Student: The target is a winged helix-turn-helix domain-containing protein from Pseudomonadota, and the binder is a nanobody. Both are numbered sequentially from the first residue shown.
Target sequence: MHHPKSTHSEAQRQRILEALRHRPQTSYDLRRLGCYQAPARVKELRDRLGYVITTDRITLVDRDGYTHPRAALYTLVSEPDGQRPQ
Starting nanobody sequence: QVQLVESVGGLVQPGDSLRLSCAASGPGLGSYALAWFRQVPGKEREFVSHIRSDGIARYADSVEGRFTISRDSAKRTVYLQMNTLAPEDTAAYYCAALPVVGDFVIMDRGANSWGQGTLVTVSS

Predicted complex (target, then binder):
């Protein structure tokens, strides 16, 4: 059932979870999904909703050749209530 | 489970050229950047070059202008043309498959797969 009036943050958290279930995501990946405040959304998932999500700082190179040192990479490790990570 | 096999390296003189190749196989190959790294004994592996599936290439400062990476998608092969070789280029050279996440190549989480390595020695 659709929730056409769900909060902006709630919609972002669901997009983040769906993406993380498929593979790890950078903050740039999440921005492309419309999640401009990914650190806050990930914090909510961890602190309020019980997901285990690691954050690693990694070096990324974009298509234009620019280096992005210490970019965030988020990895879903486990989900509450029987959901399996990845 | 990409598999990577490097060509035989060699012993060359300073100023010489050498071309390495790496045959890549396995599922999902198009979602990796193919790369060359090198390692001198007692030192960490260092990045040499990578090339994305769309052909965009990048080089370490120490080799830019002397080395050229290219790929042949039909043959699933990546090449490293090494010109103007110097003794400091002596190393074991490794082919690698680097993860690509979105538009980004991940440089420092380690490669998803590595070749066995091939020795290049530059001596007078």
């Amino acid at each position: 059932m659709h929730h056409p009036k769900s909060t902006h943050s709630e919609a972002q958290r669901q997009r983040i979870l769906e993406a993380l279930r498929h593979r790890p995501q950078t903050s740039y990946d999440l921005r492309r999904l419309g999640c401009y405040q990914a650190p806050a959304r990930v914090k909510e998932l961890r602190d309020r909703l019980g997901y285990v999500i690691t954050t690693d700082r990694i070096t990324l190179v974009d298509r234009d050749g620019y280096t992005h040192p210490r970019a965030a990479l988020y990895t879903l490790v486990s989900e509450p209530d029987g959901q399996r990570p990845q | 489970q990409v598999q990577l096999v490097e060509s035989v390296g060699g012993l060359v003189q300073p100023g010489d050229s050498l071309r390495l190749s790496c045959a890549a196989s396995g599922p999902g190959l198009g979602s990796y950047a193919l790369a060359w790294f090198r390692q001198v004994p007692g030192k960490e592996r260092e990045f040499v070059s990578h090339i994305r599936s769309d052909g965009i290439a990048r080089y370490a400062d120490s080799v830019e202008g002397r080395f050229t990476i290219s790929r042949d998608s039909a043959k699933r092969t990546v090449y490293l043309q090494m010109n103007t070789l110097a003794p400091e280029d002596t190393a074991a050279y490794y082919c690698a498959a680097l993860p690509v996440v979105g538009d980004f190549v991940i440089m420092d989480r380690g490669a998803n797969s590595w070749g066995q390595g091939t020795l290049v020695t530059v001596s007078s």
Everything we discuss, structures and effects on binding alike, is computed from predicted complexes and their interfaces, not measured.

Student: The first step is D108I, in CDR3. It swaps a small acid for a greasy, branched side chain. What happens?

Tutor: Computed binding goes down, so the starting design remains the current lead. The binder's Asp108 lies against the target's Ile58 and Thr59, on a strand. Its side chain hydrogen-bonds to both the backbone and the side chain of Thr59. With Ile108, the model no longer settles on a reliable placement. A likely reason is that Ile can't form those hydrogen bonds, even though it could still suit Ile58.

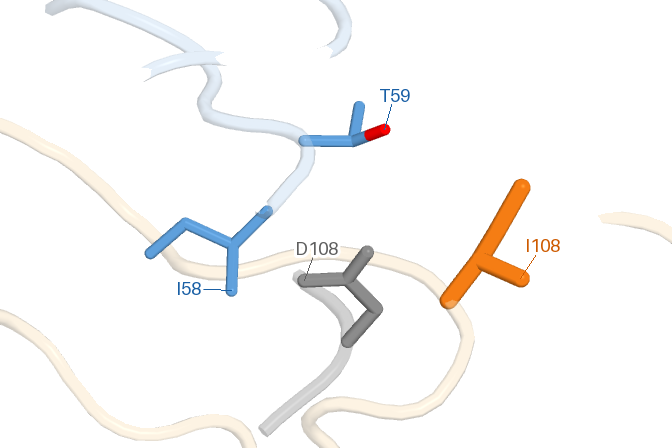
Close-up of D108I, with the old side chain in gray, the new one in orange and the target's Ile58 and Thr59 in blue. In every panel, a dashed line is a polar contact in that particular model; the description keeps to bonds found in a majority of the models.

Student: Next is G102Y, also in CDR3. Here a residue with no side chain becomes a large aromatic one. Does the target have a use for it?

Tutor: Not in this prediction: computed binding goes down, and the substitution is dropped. The binder's Gly102 only grazes the target's Arg23, in a loop, and Asp29, in a helix. The model gives no dependable position for Tyr102. Perhaps the loop has little room for a bulky ring here, but without a settled pose that is only an inference.

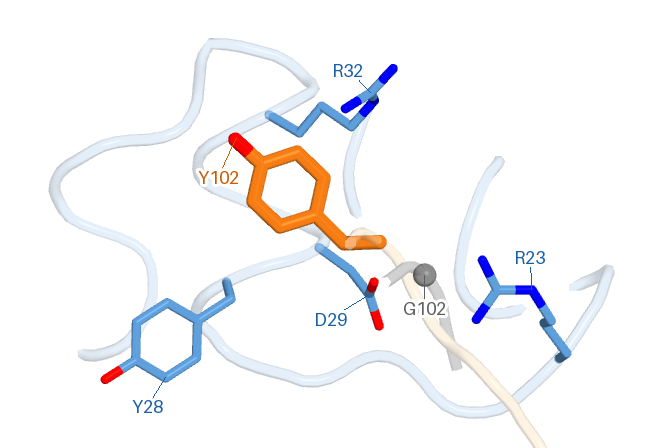
Close-up of G102Y near the target's Arg23, Tyr28, Asp29 and Arg32.

Student: Then H50F, in CDR2, which trades one ring for a more hydrophobic one. How does that compare with the starting design?

Tutor: Computed binding stays about level, so His50 is kept. The binder's His50 packs against the target's Val61, a strand residue, and Phe50 does the same. Both side chains are flat aromatic rings, which probably explains why either can cover this small hydrophobic residue.

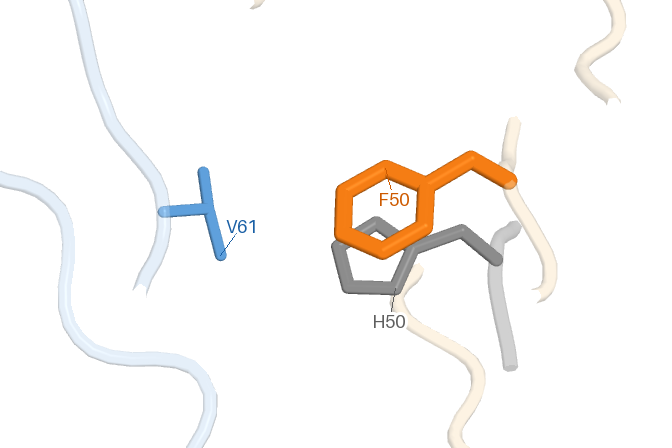
Close-up of H50F beside the target's Val61.

Student: The next step is F104T, back in CDR3. A big aromatic residue gives way to a small, partly polar one. What does the prediction say?

Tutor: Computed binding goes down, and Phe104 stays. In the starting design, Phe104 spreads over the target's Tyr28, Leu60, Asp62 and His68, a patch that is part greasy and part polar. The model finds no trustworthy arrangement for Thr104. In this design, the smaller side chain may leave too much of the patch uncovered.

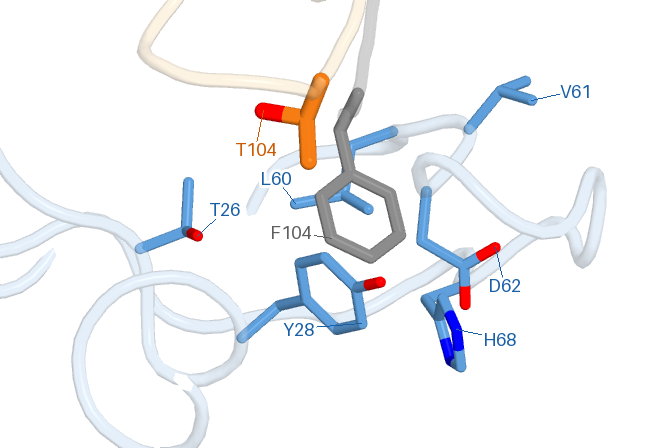
Close-up of F104T with the target's Thr26, Tyr28, Leu60, Val61, Asp62 and His68.

Student: Now G102I returns to the glycine position, this time with an aliphatic side chain. Does it do any better than the starting design?

Tutor: No, computed binding goes down again, and Gly102 remains. The glycine's light contact with the target's Arg23 and Asp29 is replaced by a placement the model can't pin down. Ile is smaller than Tyr but still far bulkier than Gly, so limited space remains a reasonable guess.

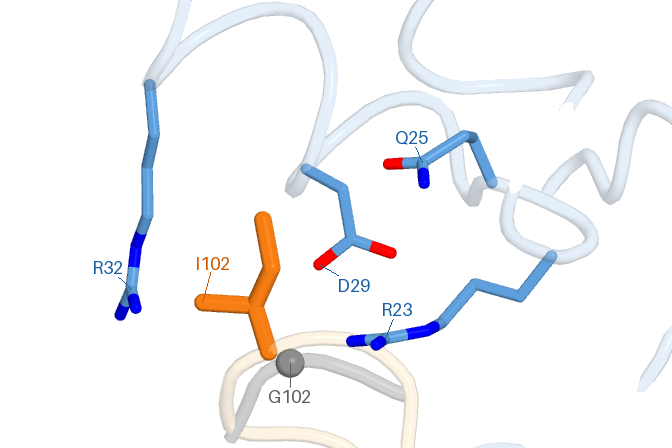
Close-up of G102I near the target's Arg23, Gln25, Asp29 and Arg32.

Student: The following step makes two substitutions together in CDR3, G102E and F104M. One adds a negative charge, and the other replaces a ring with a flexible chain. What is their joint effect?

Tutor: Together they send computed binding down, and neither is kept. Gly102 has only its faint contact with the target's Arg23 and Asp29, while Phe104 covers Tyr28, Leu60, Asp62 and His68. Neither new side chain gets a dependable position. Added bulk at 102 may contribute, but the pair can't tell us how much each substitution matters.

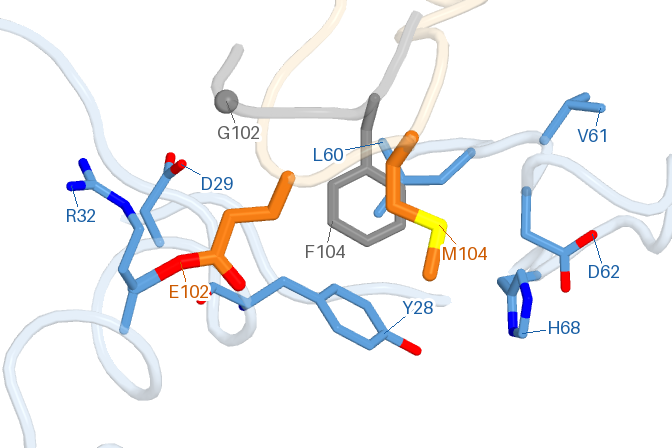
Close-up of G102E and F104M with the target's Tyr28, Asp29, Arg32, Leu60, Val61, Asp62 and His68.

Student: Next comes I56L, in CDR2. The two side chains have the same atoms, branched differently. Can that matter?

Tutor: It does here: computed binding goes up, and I56L joins the current lead. Before and after, residue 56 packs on the target's Arg63, in a loop. The differences appear nearby. The binder's Arg52 gains a side-chain hydrogen bond to the backbone of the target's Val61, while Val101 loses its packing on Thr26. Leu's different shape may let the neighbouring Arg52 settle better.

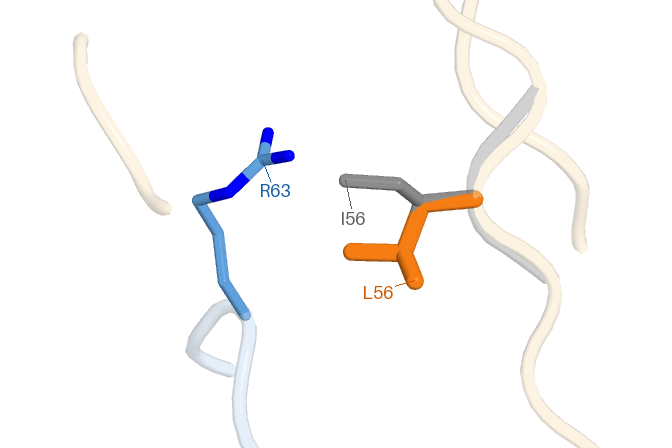
Close-up of I56L beside the target's Arg63, with the old binder laid onto the new pose.

Student: With Leu56 in place, D108N is next. It keeps the size of the side chain and removes its charge. Is that enough?

Tutor: Computed binding goes down, so Asp108 stays. Oddly, Asn108 keeps every contact Asp108 makes: packing on the target's Ile58 and Thr59, and hydrogen bonds to the backbone and side chain of Thr59. The binder's Arg109 even gains packing on Leu73. These contacts don't explain the drop. The lost negative charge is the obvious suspect, but no more than that.

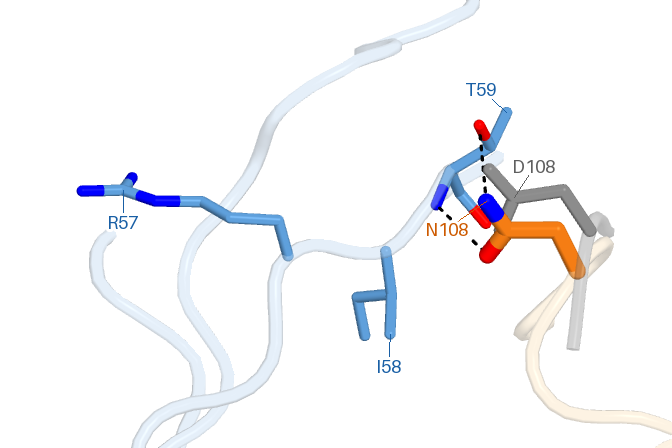
Close-up of D108N with the target's Arg57, Ile58 and Thr59.

Student: Another pair follows: R52D in CDR2 and D103W in CDR3. One reverses a charge, and the other puts a large ring in place of an acid. How do they fare together?

Tutor: Computed binding goes down sharply, and both are rejected. The binder's Arg52 packs on the target's Arg63 despite their like charges, and hydrogen-bonds to the backbone of Val61. Asp103 forms a salt bridge with Arg32, in a helix, and also packs on Arg63. With both replaced, the model has no reliable pose. Trp's much greater bulk may be part of the trouble, but the two effects can't be separated.

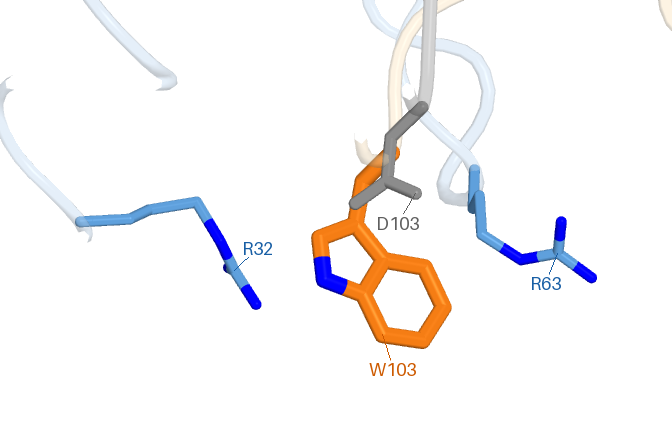
Close-up of D103W with the target's Arg32 and Arg63.

Student: Then D54T, in CDR2, swaps an acid for a neutral side chain. What does the current lead lose or gain?

Tutor: It loses: computed binding goes down, and Asp54 is retained. Asp54 forms a salt bridge with the target's Arg63. Thr54 carries no charge to replace that attraction, which is the likely reason, and its own position is not predicted with confidence.

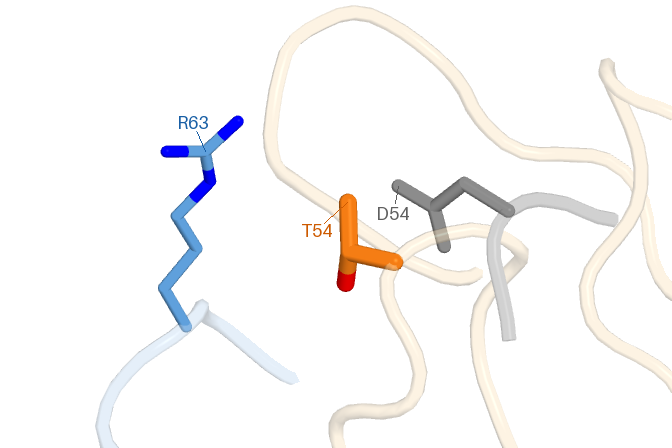
Close-up of D54T beside the target's Arg63.

Student: A111F is next, toward the end of CDR3. A tiny side chain becomes a large aromatic one. Does it find anything to touch?

Tutor: It does, and computed binding goes up, so Phe111 enters the current lead. Ala111 has no steady contact with the target, whereas Phe111 packs on Asp56, Ile58 and Leu73, all on strands. There is a price: the binder's Arg109 loses its salt bridge with Asp56 and its packing on Ile58, and Arg58 shifts its packing from Gly65 to Val61. The ring's new hydrophobic contact probably outweighs those losses.

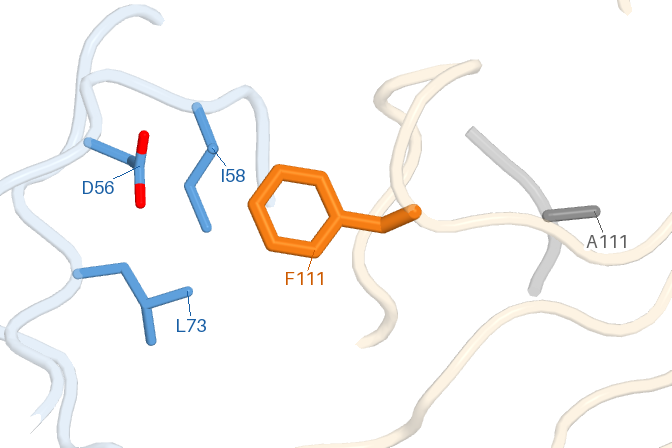
Close-up of A111F with the target's Asp56, Ile58 and Leu73, with the old binder laid onto the new pose.

Student: On either side of Phe111, the next step makes R109K and N112A together. One keeps a positive charge, and the other trims a polar side chain. What is the result?

Tutor: Computed binding goes up, and both substitutions are carried forward. The contacts don't say why. Neither Arg109 nor Asn112 steadily touches the target in the current lead, and neither Lys109 nor Ala112 does afterwards. The gain belongs to the pair, with no way to divide it.

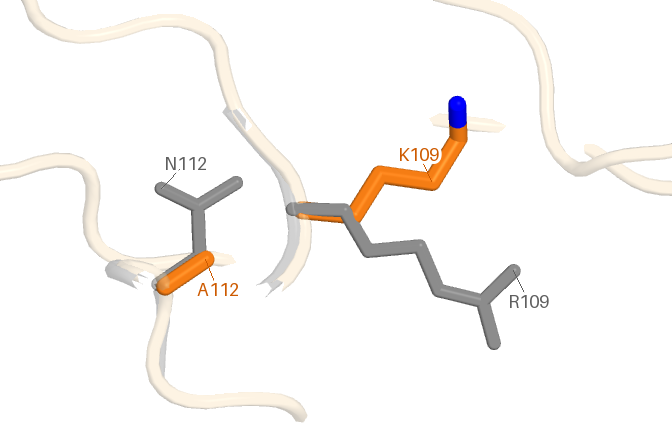
Close-up of R109K and N112A, with no target residue close enough to be drawn.

Student: Now D103A tests the CDR3 acid on its own, cutting it back to a methyl group. How much does the current lead depend on it?

Tutor: Very little, it seems: computed binding is practically unchanged, and Asp103 stays. The salt bridge with the target's Arg32 and the packing on Arg63 disappear, leaving Ala103 with slight contact to Val61, Asp62 and Arg63. Perhaps the salt bridge gains little overall, because both charges must give up some water to form it.

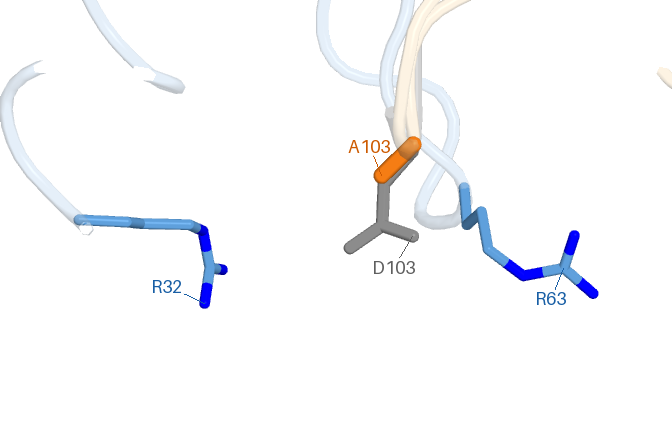
Close-up of D103A with the target's Arg32 and Arg63.

Student: F104T comes up again, now in a lead that carries Leu56, Lys109, Phe111 and Ala112. Does the new background change the answer?

Tutor: It does. Computed binding now goes up, and Thr104 joins the current lead. This time Thr104 has a confident position, packing on the target's Tyr28, Leu60, Val61 and Asp62. Compared with Phe104, it gives up His68 and gains Val61. The binder's Val101 regains packing on Thr26, though Arg52 loses hydrogen bonds to the backbones of Val61 and Asp62. A small side chain with both a methyl and a hydroxyl may suit this mixed patch, but which earlier substitution makes that possible is unknown.

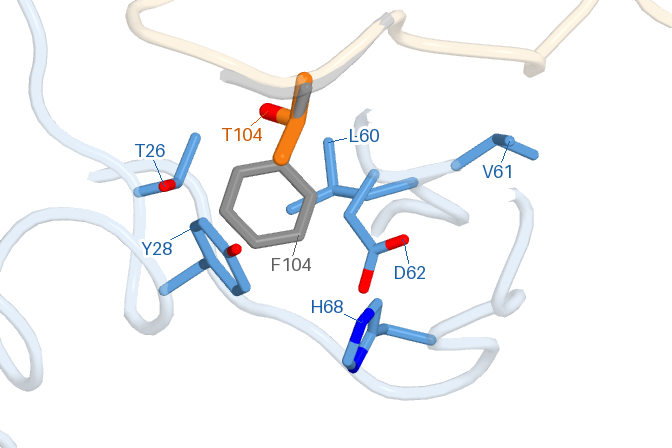
Close-up of F104T in the later lead, with the target's Thr26, Tyr28, Leu60, Val61, Asp62 and His68.

Student: Next is R52E, in CDR2, where a positive side chain faces the target's positive Arg63. Does reversing the charge pay off?

Tutor: Computed binding barely moves, so Arg52 stays. Arg52 packs on Arg63 despite the like charges, while Glu52 forms a salt bridge with it. The binder's Arg58 also gains packing on Arg63 and hydrogen bonds to the backbones of Asp62 and Arg63. That looks like a richer set of contacts, and nothing in it explains why the prediction stays flat.

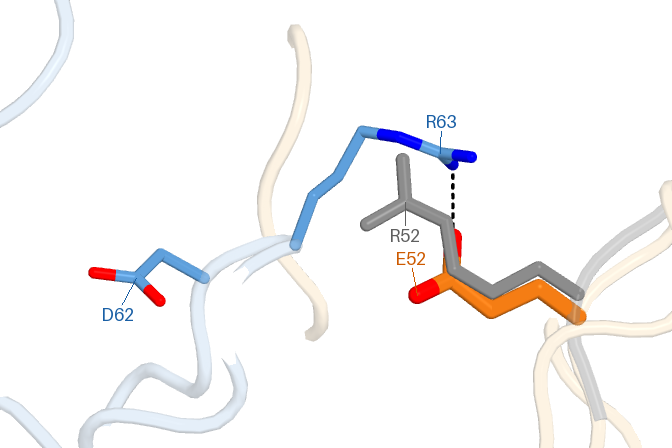
Close-up of R52E with the target's Asp62 and Arg63.

Student: Then R58N, also in CDR2, replaces a long charged side chain with a short neutral one. What follows?

Tutor: Computed binding holds steady, and Arg58 is kept. Arg58 packs on the target's Val61, while Asn58 makes only passing contact with Val61, Asp62 and Gly65. Meanwhile, the binder's Arg52 gains hydrogen bonds to the backbones of Val61 and Asp62, which may compensate for the lost packing.

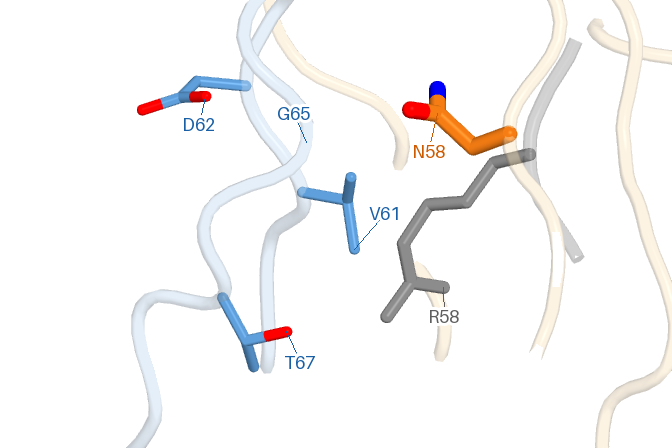
Close-up of R58N with the target's Val61, Asp62, Gly65 and Thr67.

Student: The next step pairs T104Y with D108N, both in CDR3. An aromatic ring returns at 104, and the charge at 108 goes. What do they do together?

Tutor: Computed binding goes down, and neither is adopted. Tyr104 packs on the target's Tyr28, Leu60, Asp62 and His68, losing Thr104's contact with Val61. Asn108 keeps Asp108's packing on Ile58 and its side-chain hydrogen bond to the backbone of Thr59. Arg52 even gains hydrogen bonds to the backbones of Val61 and Asp62. D108N alone also lowers computed binding in an earlier lead, so it may contribute here, but the share due to T104Y is unknown.

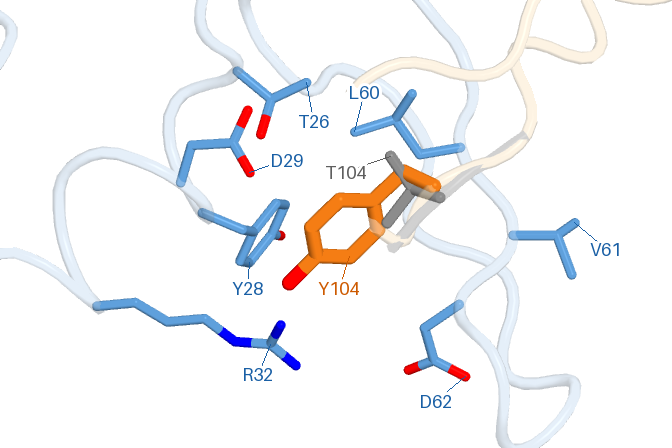
Close-up of T104Y with the target's Thr26, Tyr28, Asp29, Arg32, Leu60, Val61 and Asp62.

Student: That is the last step. Which design finishes as the best?

Tutor: The one carrying I56L, F104T, R109K, A111F and N112A. Its computed binding is far above that of the starting design, though whether it really binds is unknown.
Final nanobody sequence: QVQLVESVGGLVQPGDSLRLSCAASGPGLGSYALAWFRQVPGKEREFVSHIRSDGLARYADSVEGRFTISRDSAKRTVYLQMNTLAPEDTAAYYCAALPVVGDTVIMDKGFASWGQGTLVTVSS

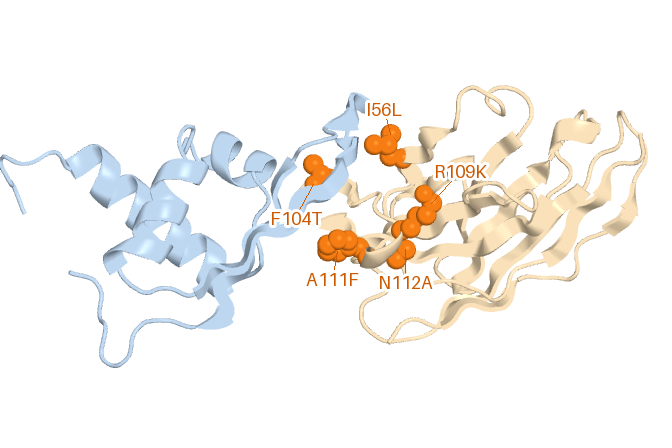
The whole final complex, with the target in pale blue, the binder in pale orange and the side chains that differ from the start as orange spheres.

Student: So what does this target want from a binder?

Tutor: The predictions favor a CDR3 that lies along the target's strand from Asp56 to Asp62. The binder's Val105 and Met107 pair backbone to backbone with Val61 and Thr59, though no step tests either position. At 108, they favor Asp, which hydrogen-bonds to Thr59; Ile does worse, and so does Asn, despite similar contacts. At 111, a large aromatic side chain is favored to cover Ile58 and Leu73.

Student: And around the target's Arg63?

Tutor: An acid at 54 is favored to pair with it, and Leu is preferred over Ile at 56. Position 52 accepts Arg or Glu equally well, so a salt bridge there isn't automatically a gain.

Student: Which positions are more forgiving, and what should I avoid?

Tutor: His or Phe serves at 50, Arg or Asn at 58, and Asp or Ala at 103. Avoid filling position 102: Tyr and Ile both lower computed binding there, as does Glu alongside F104M. Be wary of Trp at 103, though it is tested only together with R52D. Position 104 depends on its surroundings, since Thr hurts the starting design yet helps the later lead. Lys109 and Ala112 help as a pair, for reasons the contacts don't reveal. The broader lesson is to retest a substitution when the design around it changes, and not to judge one by its contacts alone.